Q: The target is the YrdC-like domain of threonylcarbamoyl-AMP synthase from Bacillus subtilis: DPQIAQAAALLRENEVVAFPTETVYGLGANAKNTDAVKKIYEAKGRPSDNPLIVHIADISQLEDLTGPAPEKAKTLMKRFWPGALTLILPCKPDALSPRVTAGLETVAIRMPDHPLALALIRESGLPIAAPSANLSGKPSPTKAEHVAHDLDGRIAGIVDGGPTGIGVESTVLSCADDIPVLLRPGGI

The starting binder is a nanobody, numbered sequentially rather than by an antibody scheme: QLQLVESGGGLVQAGGSLRLSCTASGSVVENGWFRQGPGKEREFVAYIALRSGSIYYADSVKGRFTISRDNAKNTLYLQMNSLKSEDTAVYYCAAEWPYIFNEEVWGKGTRVTVSS

Structure prediction before any mutation:
């Protein structure tokens, strides 16, 4: 898909690209590059210190990103990924931009269940940090035209995958310790 | 759950001052103000990133508005000085939960009208 190849190249050039997931559209950037991540906040109209969710397309990408995952986290990955589940896991030192982790020793990670999102992440070869693709203060977008309405002229590209299926953010579960902790109920 | 209650809006003459307050019922990581003027889209005004302590303002209000927070009262303030007619808007308090980004919780808003 030429759309995916173009978007992946933009991500490798540390530009920001909006892309669909099964929940909402995300605004993605190279999670290892601080300048790319800063462009996310510039596009959204304000800075934020909140940690960002890192999107991956393959479990093997975790080897460079996380420390040892608890066995419960591995079970959850096998059962629910790809899907609307975000896991907070221990982060390897210096694996990601500090703007993504917000200075914490953990990272929030998700494997989205959307073929275009997976293809984009895979083609880029990058872990992709992505909040929802809306201006701050606006609803999370479920269609490419919502993204364009909010962010046109502020970002390098939009992957148009049509309407998203769930329309709510992912479930966030902390697996940083032995006992998982539900932090946000969501799509699963 | 997290609830935000704004107060302090009202009618004020151009050049005057108002102080808005916003009290949160729970812990937040970011707290700030947005506004929506007549016939306009909601826009960012000021924000505090509570983890780092960083403060941010929209260019249109820099030097005139001051955001602050009383952590003991879990209350956010917006001191608005040198008010202009274009500051007329409904002002909304917004907050984000820890680890949950872009899921902003909003108050019902407080109206500020600046007369000439």

Where is the site?

A: It spans several strands and loops of the target. Every structure and outcome here reflects a computed view of the interface, not a laboratory measurement.

Q: How does Ile100Asn affect recognition of the target?

A: Predicted recognition is equally poor. Neither version is placed on the target with confidence, so there are no contacts to interpret. The start remains the reference, the design each candidate is built from and compared with.

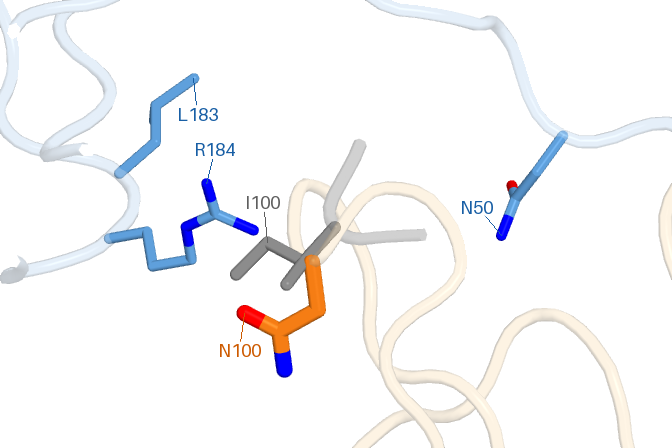
Ile100Asn, with the old side chain gray, the new one orange, and target Asn50, Leu183 and Arg184 blue. In every panel, a dashed line is a polar contact in that particular model; the discussion ignores those that don't recur across predictions.

Q: Would Glu30Arg/Tyr47Ser/Tyr56Ile/Asn102Ser count as affinity maturation?

A: No, predicted affinity stays flat. The binder still lacks a credible placement, and these changes are dropped.

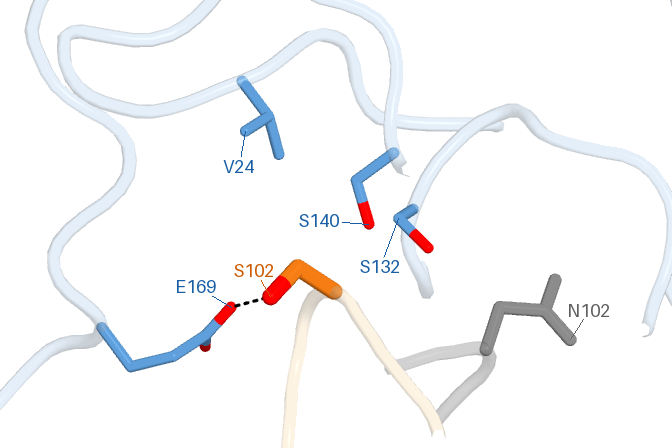
Asn102Ser near target Val24, Ser132, Ser140 and Glu169, with the old binder overlaid on the new pose.

Q: Does Glu30Tyr/Tyr47Lys/Trp97Asn/Tyr99Leu outperform the reference?

A: No, it is predicted to do just as poorly, and the start stays. With both poses uncertain, the tie says little about whether these positions matter.

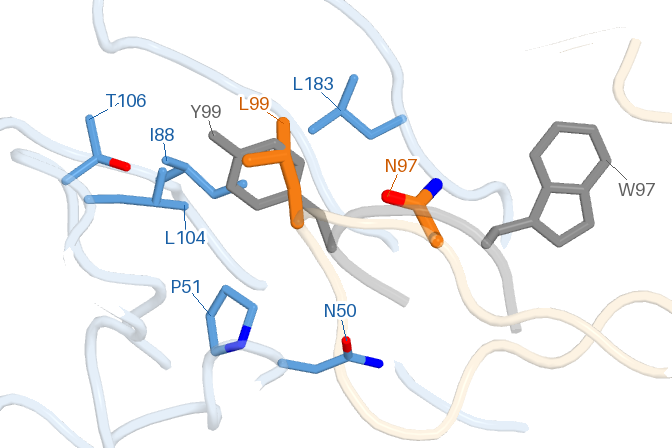
Trp97Asn/Tyr99Leu near target Asn50, Pro51, Ile88 and Leu183.

Q: Is Phe101Glu an upgrade?

A: Yes, a predicted upgrade, and it becomes the reference. The binder now has a defined pose. Glu101, in its third hypervariable loop, CDR3, forms salt bridges with target Arg110 and Arg184, hydrogen-bonds to Ser170 and rests against Ile53. It also packs against target Glu169 and bonds to it through the backbone. Pairing with the arginines, which phenylalanine cannot do by charge, probably outweighs repulsion from that nearby acid.

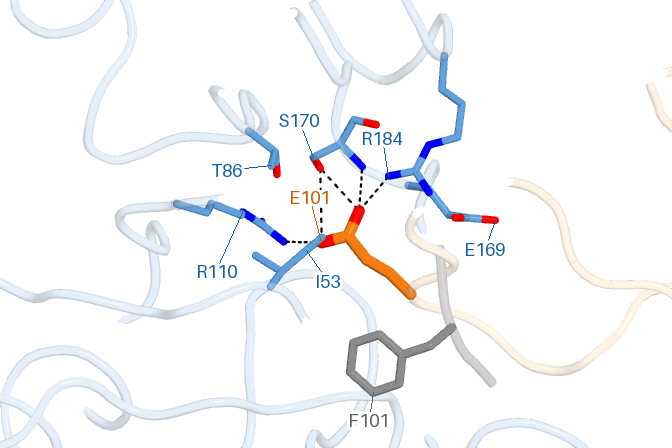
Phe101Glu near target Arg110, Glu169, Ser170 and Arg184, with the old binder overlaid on the new pose.

Q: Does the Glu101Trp candidate hold on more tightly?

A: Seemingly not; its modelled grip loosens, and the pose becomes uncertain. Tryptophan is bulky and cannot replace the salt bridges to the target's arginines, which may explain the loss. Glu101 stays.

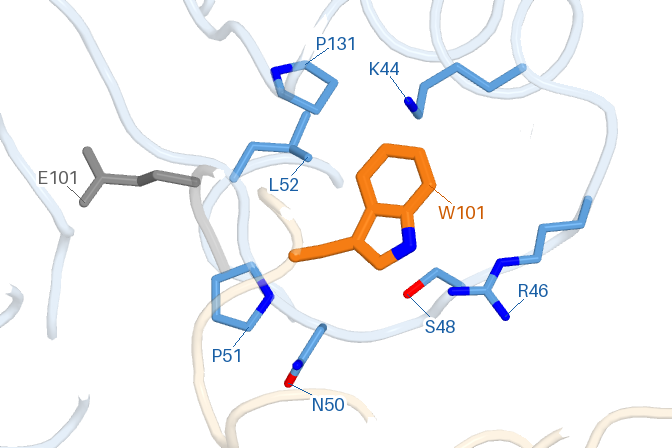
Glu101Trp near target Lys44, Arg46, Asn50 and Leu52, with the old binder overlaid on the new pose.

Q: Is binding worse or better with Ala49Tyr/Glu96Leu/Ile100Leu/Asn102Tyr?

A: Worse, in the prediction, so the reference stands. There, binder Glu96 forms a salt bridge with target Arg46 and a hydrogen bond with Asn50, neither of which a leucine side chain can make. The tyrosines might also crowd target Asp49 and Glu169. The candidate has no reliable pose, however, and no single change can be blamed.

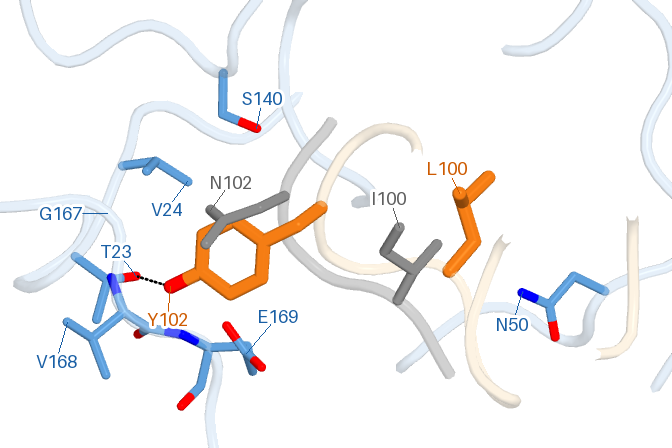
Ile100Leu/Asn102Tyr near target Thr23, Asn50, Ser140 and Glu169.

Q: What does Glu101Tyr do to recognition?

A: Predicted recognition looks essentially the same, but the pose shifts. Tyr101 leaves the target's arginines to lie against Tyr41, Lys44, Ser48, Asn50, Leu52 and Pro131, bonding backbone to backbone with Pro51. Binder Phe34 gains contact with target Arg46, while binder Glu30 loses its salt bridge there. Tyrosine seems to compensate through a different arrangement; the contacts don't explain why phenylalanine and tryptophan do not. The reference keeps Glu101.

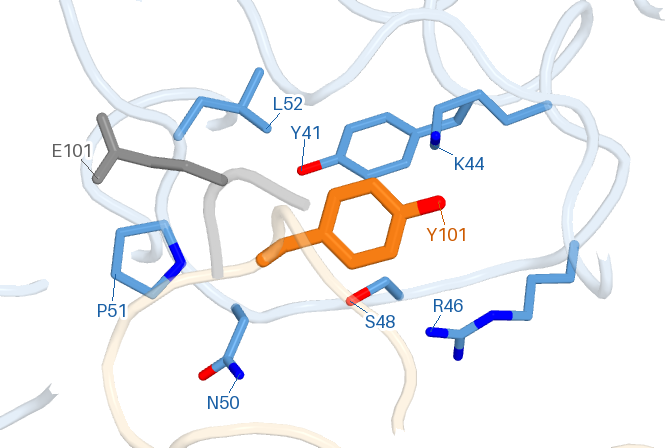
Glu101Tyr near target Tyr41, Lys44, Pro51 and Leu52, with the old binder overlaid on the new pose.

Q: Would Glu30Ser/Ala49Lys/Trp97Tyr/Glu103Phe mature affinity?

A: No, it erodes predicted affinity severely and is discarded. In the reference, binder Glu30 and Ala49 engage the target loop from Arg46 to Asn50, Trp97 lies against target Arg184, and Glu103 hydrogen-bonds to target Ser140. Disturbing these patches together plausibly explains why no dependable pose survives.

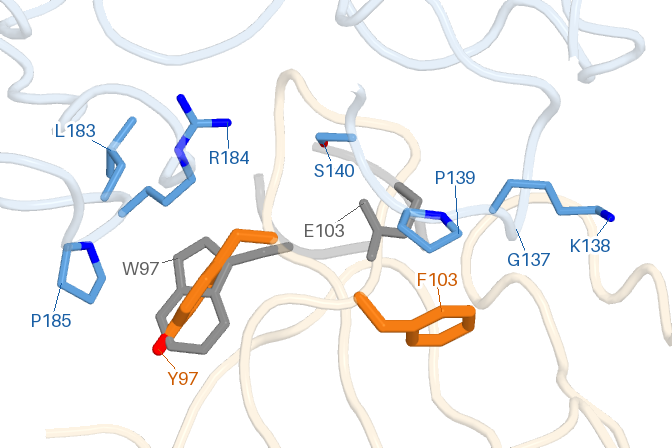
Trp97Tyr/Glu103Phe near target Pro139, Ser140, Arg184 and Pro185.

Q: Is it fair to say that Trp97Arg outperforms the reference?

A: No, it is predicted to underperform, so Trp97 stays. That tryptophan packs against target Arg184 and makes a backbone hydrogen bond to Asn50. Arginine would swap a broad ring for a positive charge beside another positive charge, a possible reason the placement becomes doubtful.

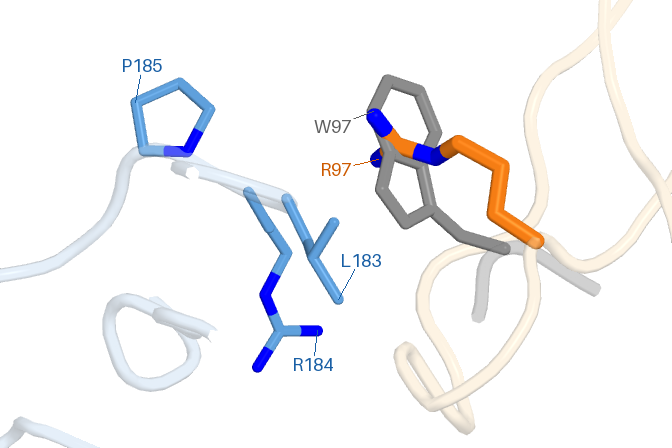
Trp97Arg near target Leu183, Arg184 and Pro185.

Q: Is Arg51Val/Pro98Glu/Asn102Val/Glu103Tyr an upgrade?

A: No, a large predicted downgrade, and the reference is unchanged. The candidate has no trustworthy pose. It replaces binder Arg51, which hydrogen-bonds to the backbone of target Ala102, and Glu103, which bonds to target Ser140, while altering more of CDR3. These effects cannot be separated.

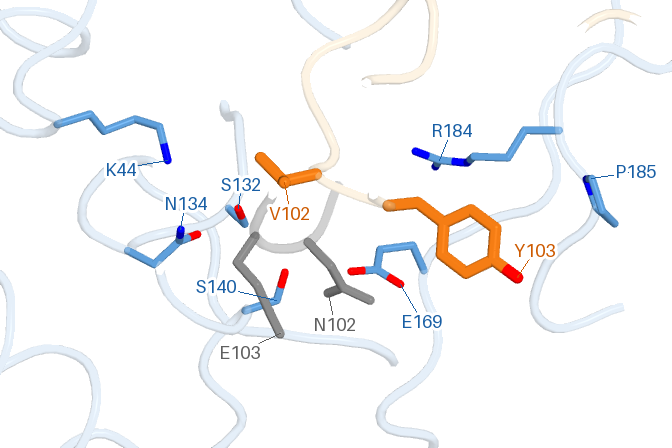
Asn102Val/Glu103Tyr near target Ser132, Asn134, Ser140 and Glu169.

Q: Does Glu103His give a tighter hold?

A: Seemingly not; the computed grip loosens, and the change is dropped. Binder Glu103 rests on target Pro139 and hydrogen-bonds to both the side chain and backbone of Ser140. With histidine the pose is unresolved, perhaps because a rigid ring fits poorly against that loop.

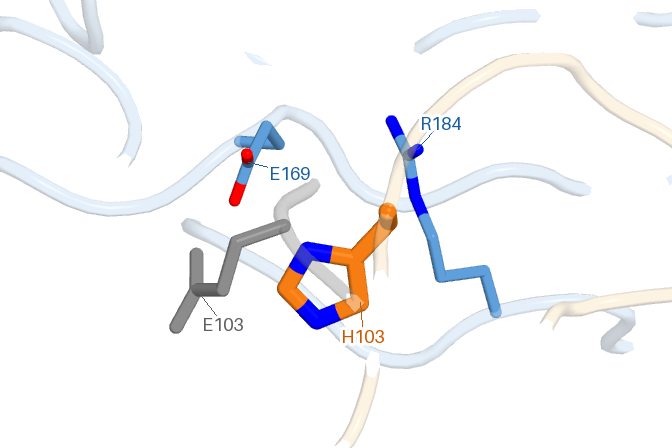
Glu103His near target Glu169 and Arg184, with the old binder overlaid on the new pose.

Q: Is binding worse or better with Glu30Leu?

A: It is expected to be worse, so Glu30 stays. This CDR1 residue forms a salt bridge with target Arg46 and hydrogen bonds with Ser48 and the backbone of Asp49 and Asn50. Leucine offers neither charge nor polar atoms and yields no convincing placement, suggesting that the carboxylate helps anchor this pose.

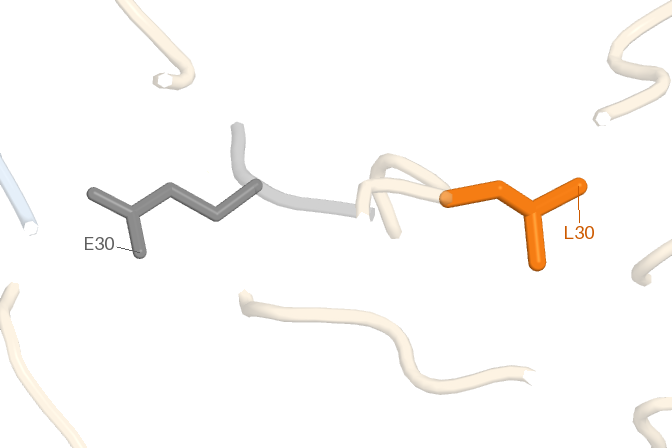
Glu30Leu, with the old binder overlaid on the new pose and no target residue near enough to draw.

Q: How does Tyr56Leu affect recognition?

A: It looks essentially the same in the prediction. Either side chain, at the edge of CDR2, lies against target Pro47, so a nonpolar surface may be enough. Elsewhere, gains and losses appear to balance: binder Arg51 gains contact with target Asp49, for instance, while binder Glu104 loses its salt bridge to Arg46. The reference keeps Tyr56.

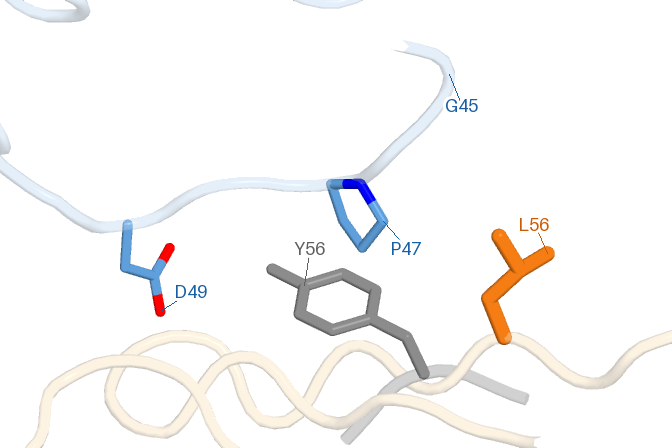
Tyr56Leu near target Gly45, Pro47 and Asp49.

Q: Would Ala49Leu/Pro98Ile/Asn102Ile/Glu103Gly be considered affinity-maturing?

A: Yes, it matures predicted affinity and becomes the reference. Binder Leu49 reaches target Pro47 and Ser48 as well as Asp49, which alanine already touched. Ile98 packs against target Pro51, whereas proline only grazed Asn50 and Arg184. Ile102 keeps contact with target Glu169 and adds Thr23, Val168 and a backbone hydrogen bond to Ser140.

Gly103 gives up glutamate's bonds to Ser140, and binder Phe34 loses contact with target Ser136. Broader packing plausibly outweighs those losses, though no change can be credited alone.

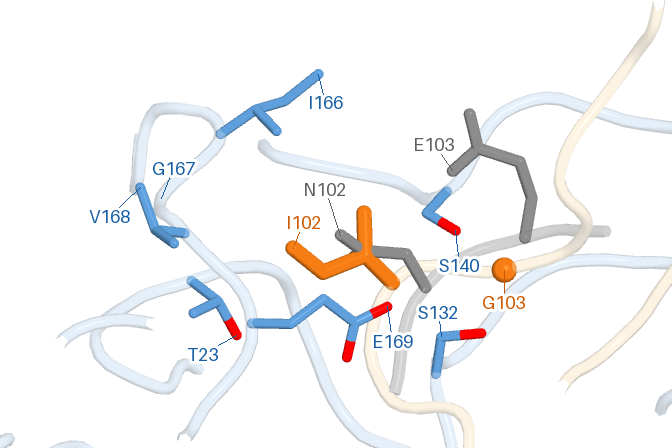
Asn102Ile/Glu103Gly near target Thr23, Ser140, Val168 and Glu169.

Q: Does Ile98Leu outperform that reference?

A: No, predicted performance is on par, and Ile98 stays. Both isomers sit against target Pro51, which seems to tolerate either shape. Binder Trp97 gains a hydrogen bond to target Glu169, while binder Ser52 loses a backbone bond to Asp49 and binder Ile102 loses contact with Thr23 and Val168.

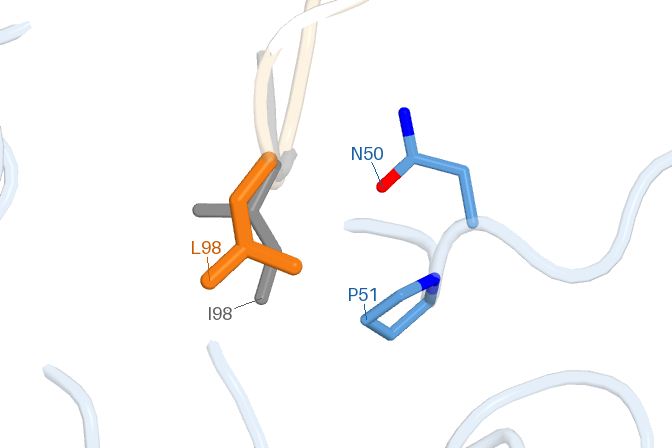
Ile98Leu near target Asn50 and Pro51.

Q: Is Ile100Ser an upgrade?

A: Yes, a predicted upgrade, and it is carried forward. Both residues only brush target Asn50, Glu169 and Arg184, so local contacts don't explain the gain. Elsewhere, binder Glu104 gains a hydrogen bond to target Asn134, and Ile102 loses contact with target Val168. A smaller side chain may let CDR3 settle differently.

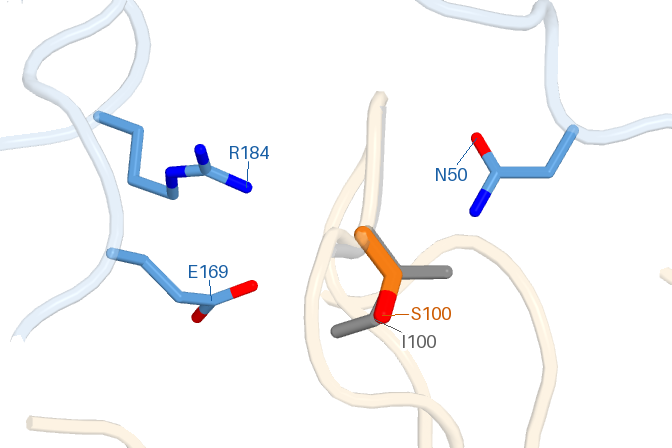
Ile100Ser near target Asn50, Glu169 and Arg184.

Q: Which candidate is best overall?

A: The one carrying Ala49Leu/Pro98Ile/Ile100Ser/Phe101Glu/Asn102Ile/Glu103Gly. It is predicted to bind far better than the start, with moderate confidence in its interface.

Its sequence is: QLQLVESGGGLVQAGGSLRLSCTASGSVVENGWFRQGPGKEREFVAYILLRSGSIYYADSVKGRFTISRDNAKNTLYLQMNSLKSEDTAVYYCAAEWIYSEIGEVWGKGTRVTVSS

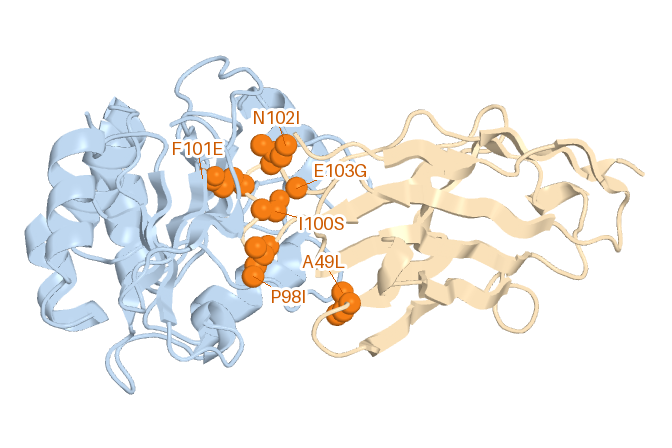
The whole complex, with the target pale blue, the binder pale orange and side chains that differ from the start as orange spheres.

Q: What does this target want from a binder?

A: The predictions favor acidic side chains facing its arginines: binder Glu101 for target Arg110 and Arg184, and binder Glu30, Glu96 and Glu104 around target Arg46. Single changes support this at 101 and 30. They also favor keeping Trp97 against target Arg184. Binder Tyr99 covers the target's nonpolar Pro51, Ile53, Ile88, Ala108 and Val172, though its contribution is never isolated.

Around these anchors, they favor serine over isoleucine at binder position 100 and, as a group, aliphatic residues at 49, 98 and 102 with glycine at 103. Leucine is tolerated at 56 and 98. They disfavor leucine at 30, arginine at 97, phenylalanine or tryptophan at 101, and histidine at 103, where other rings appear only in losing combinations.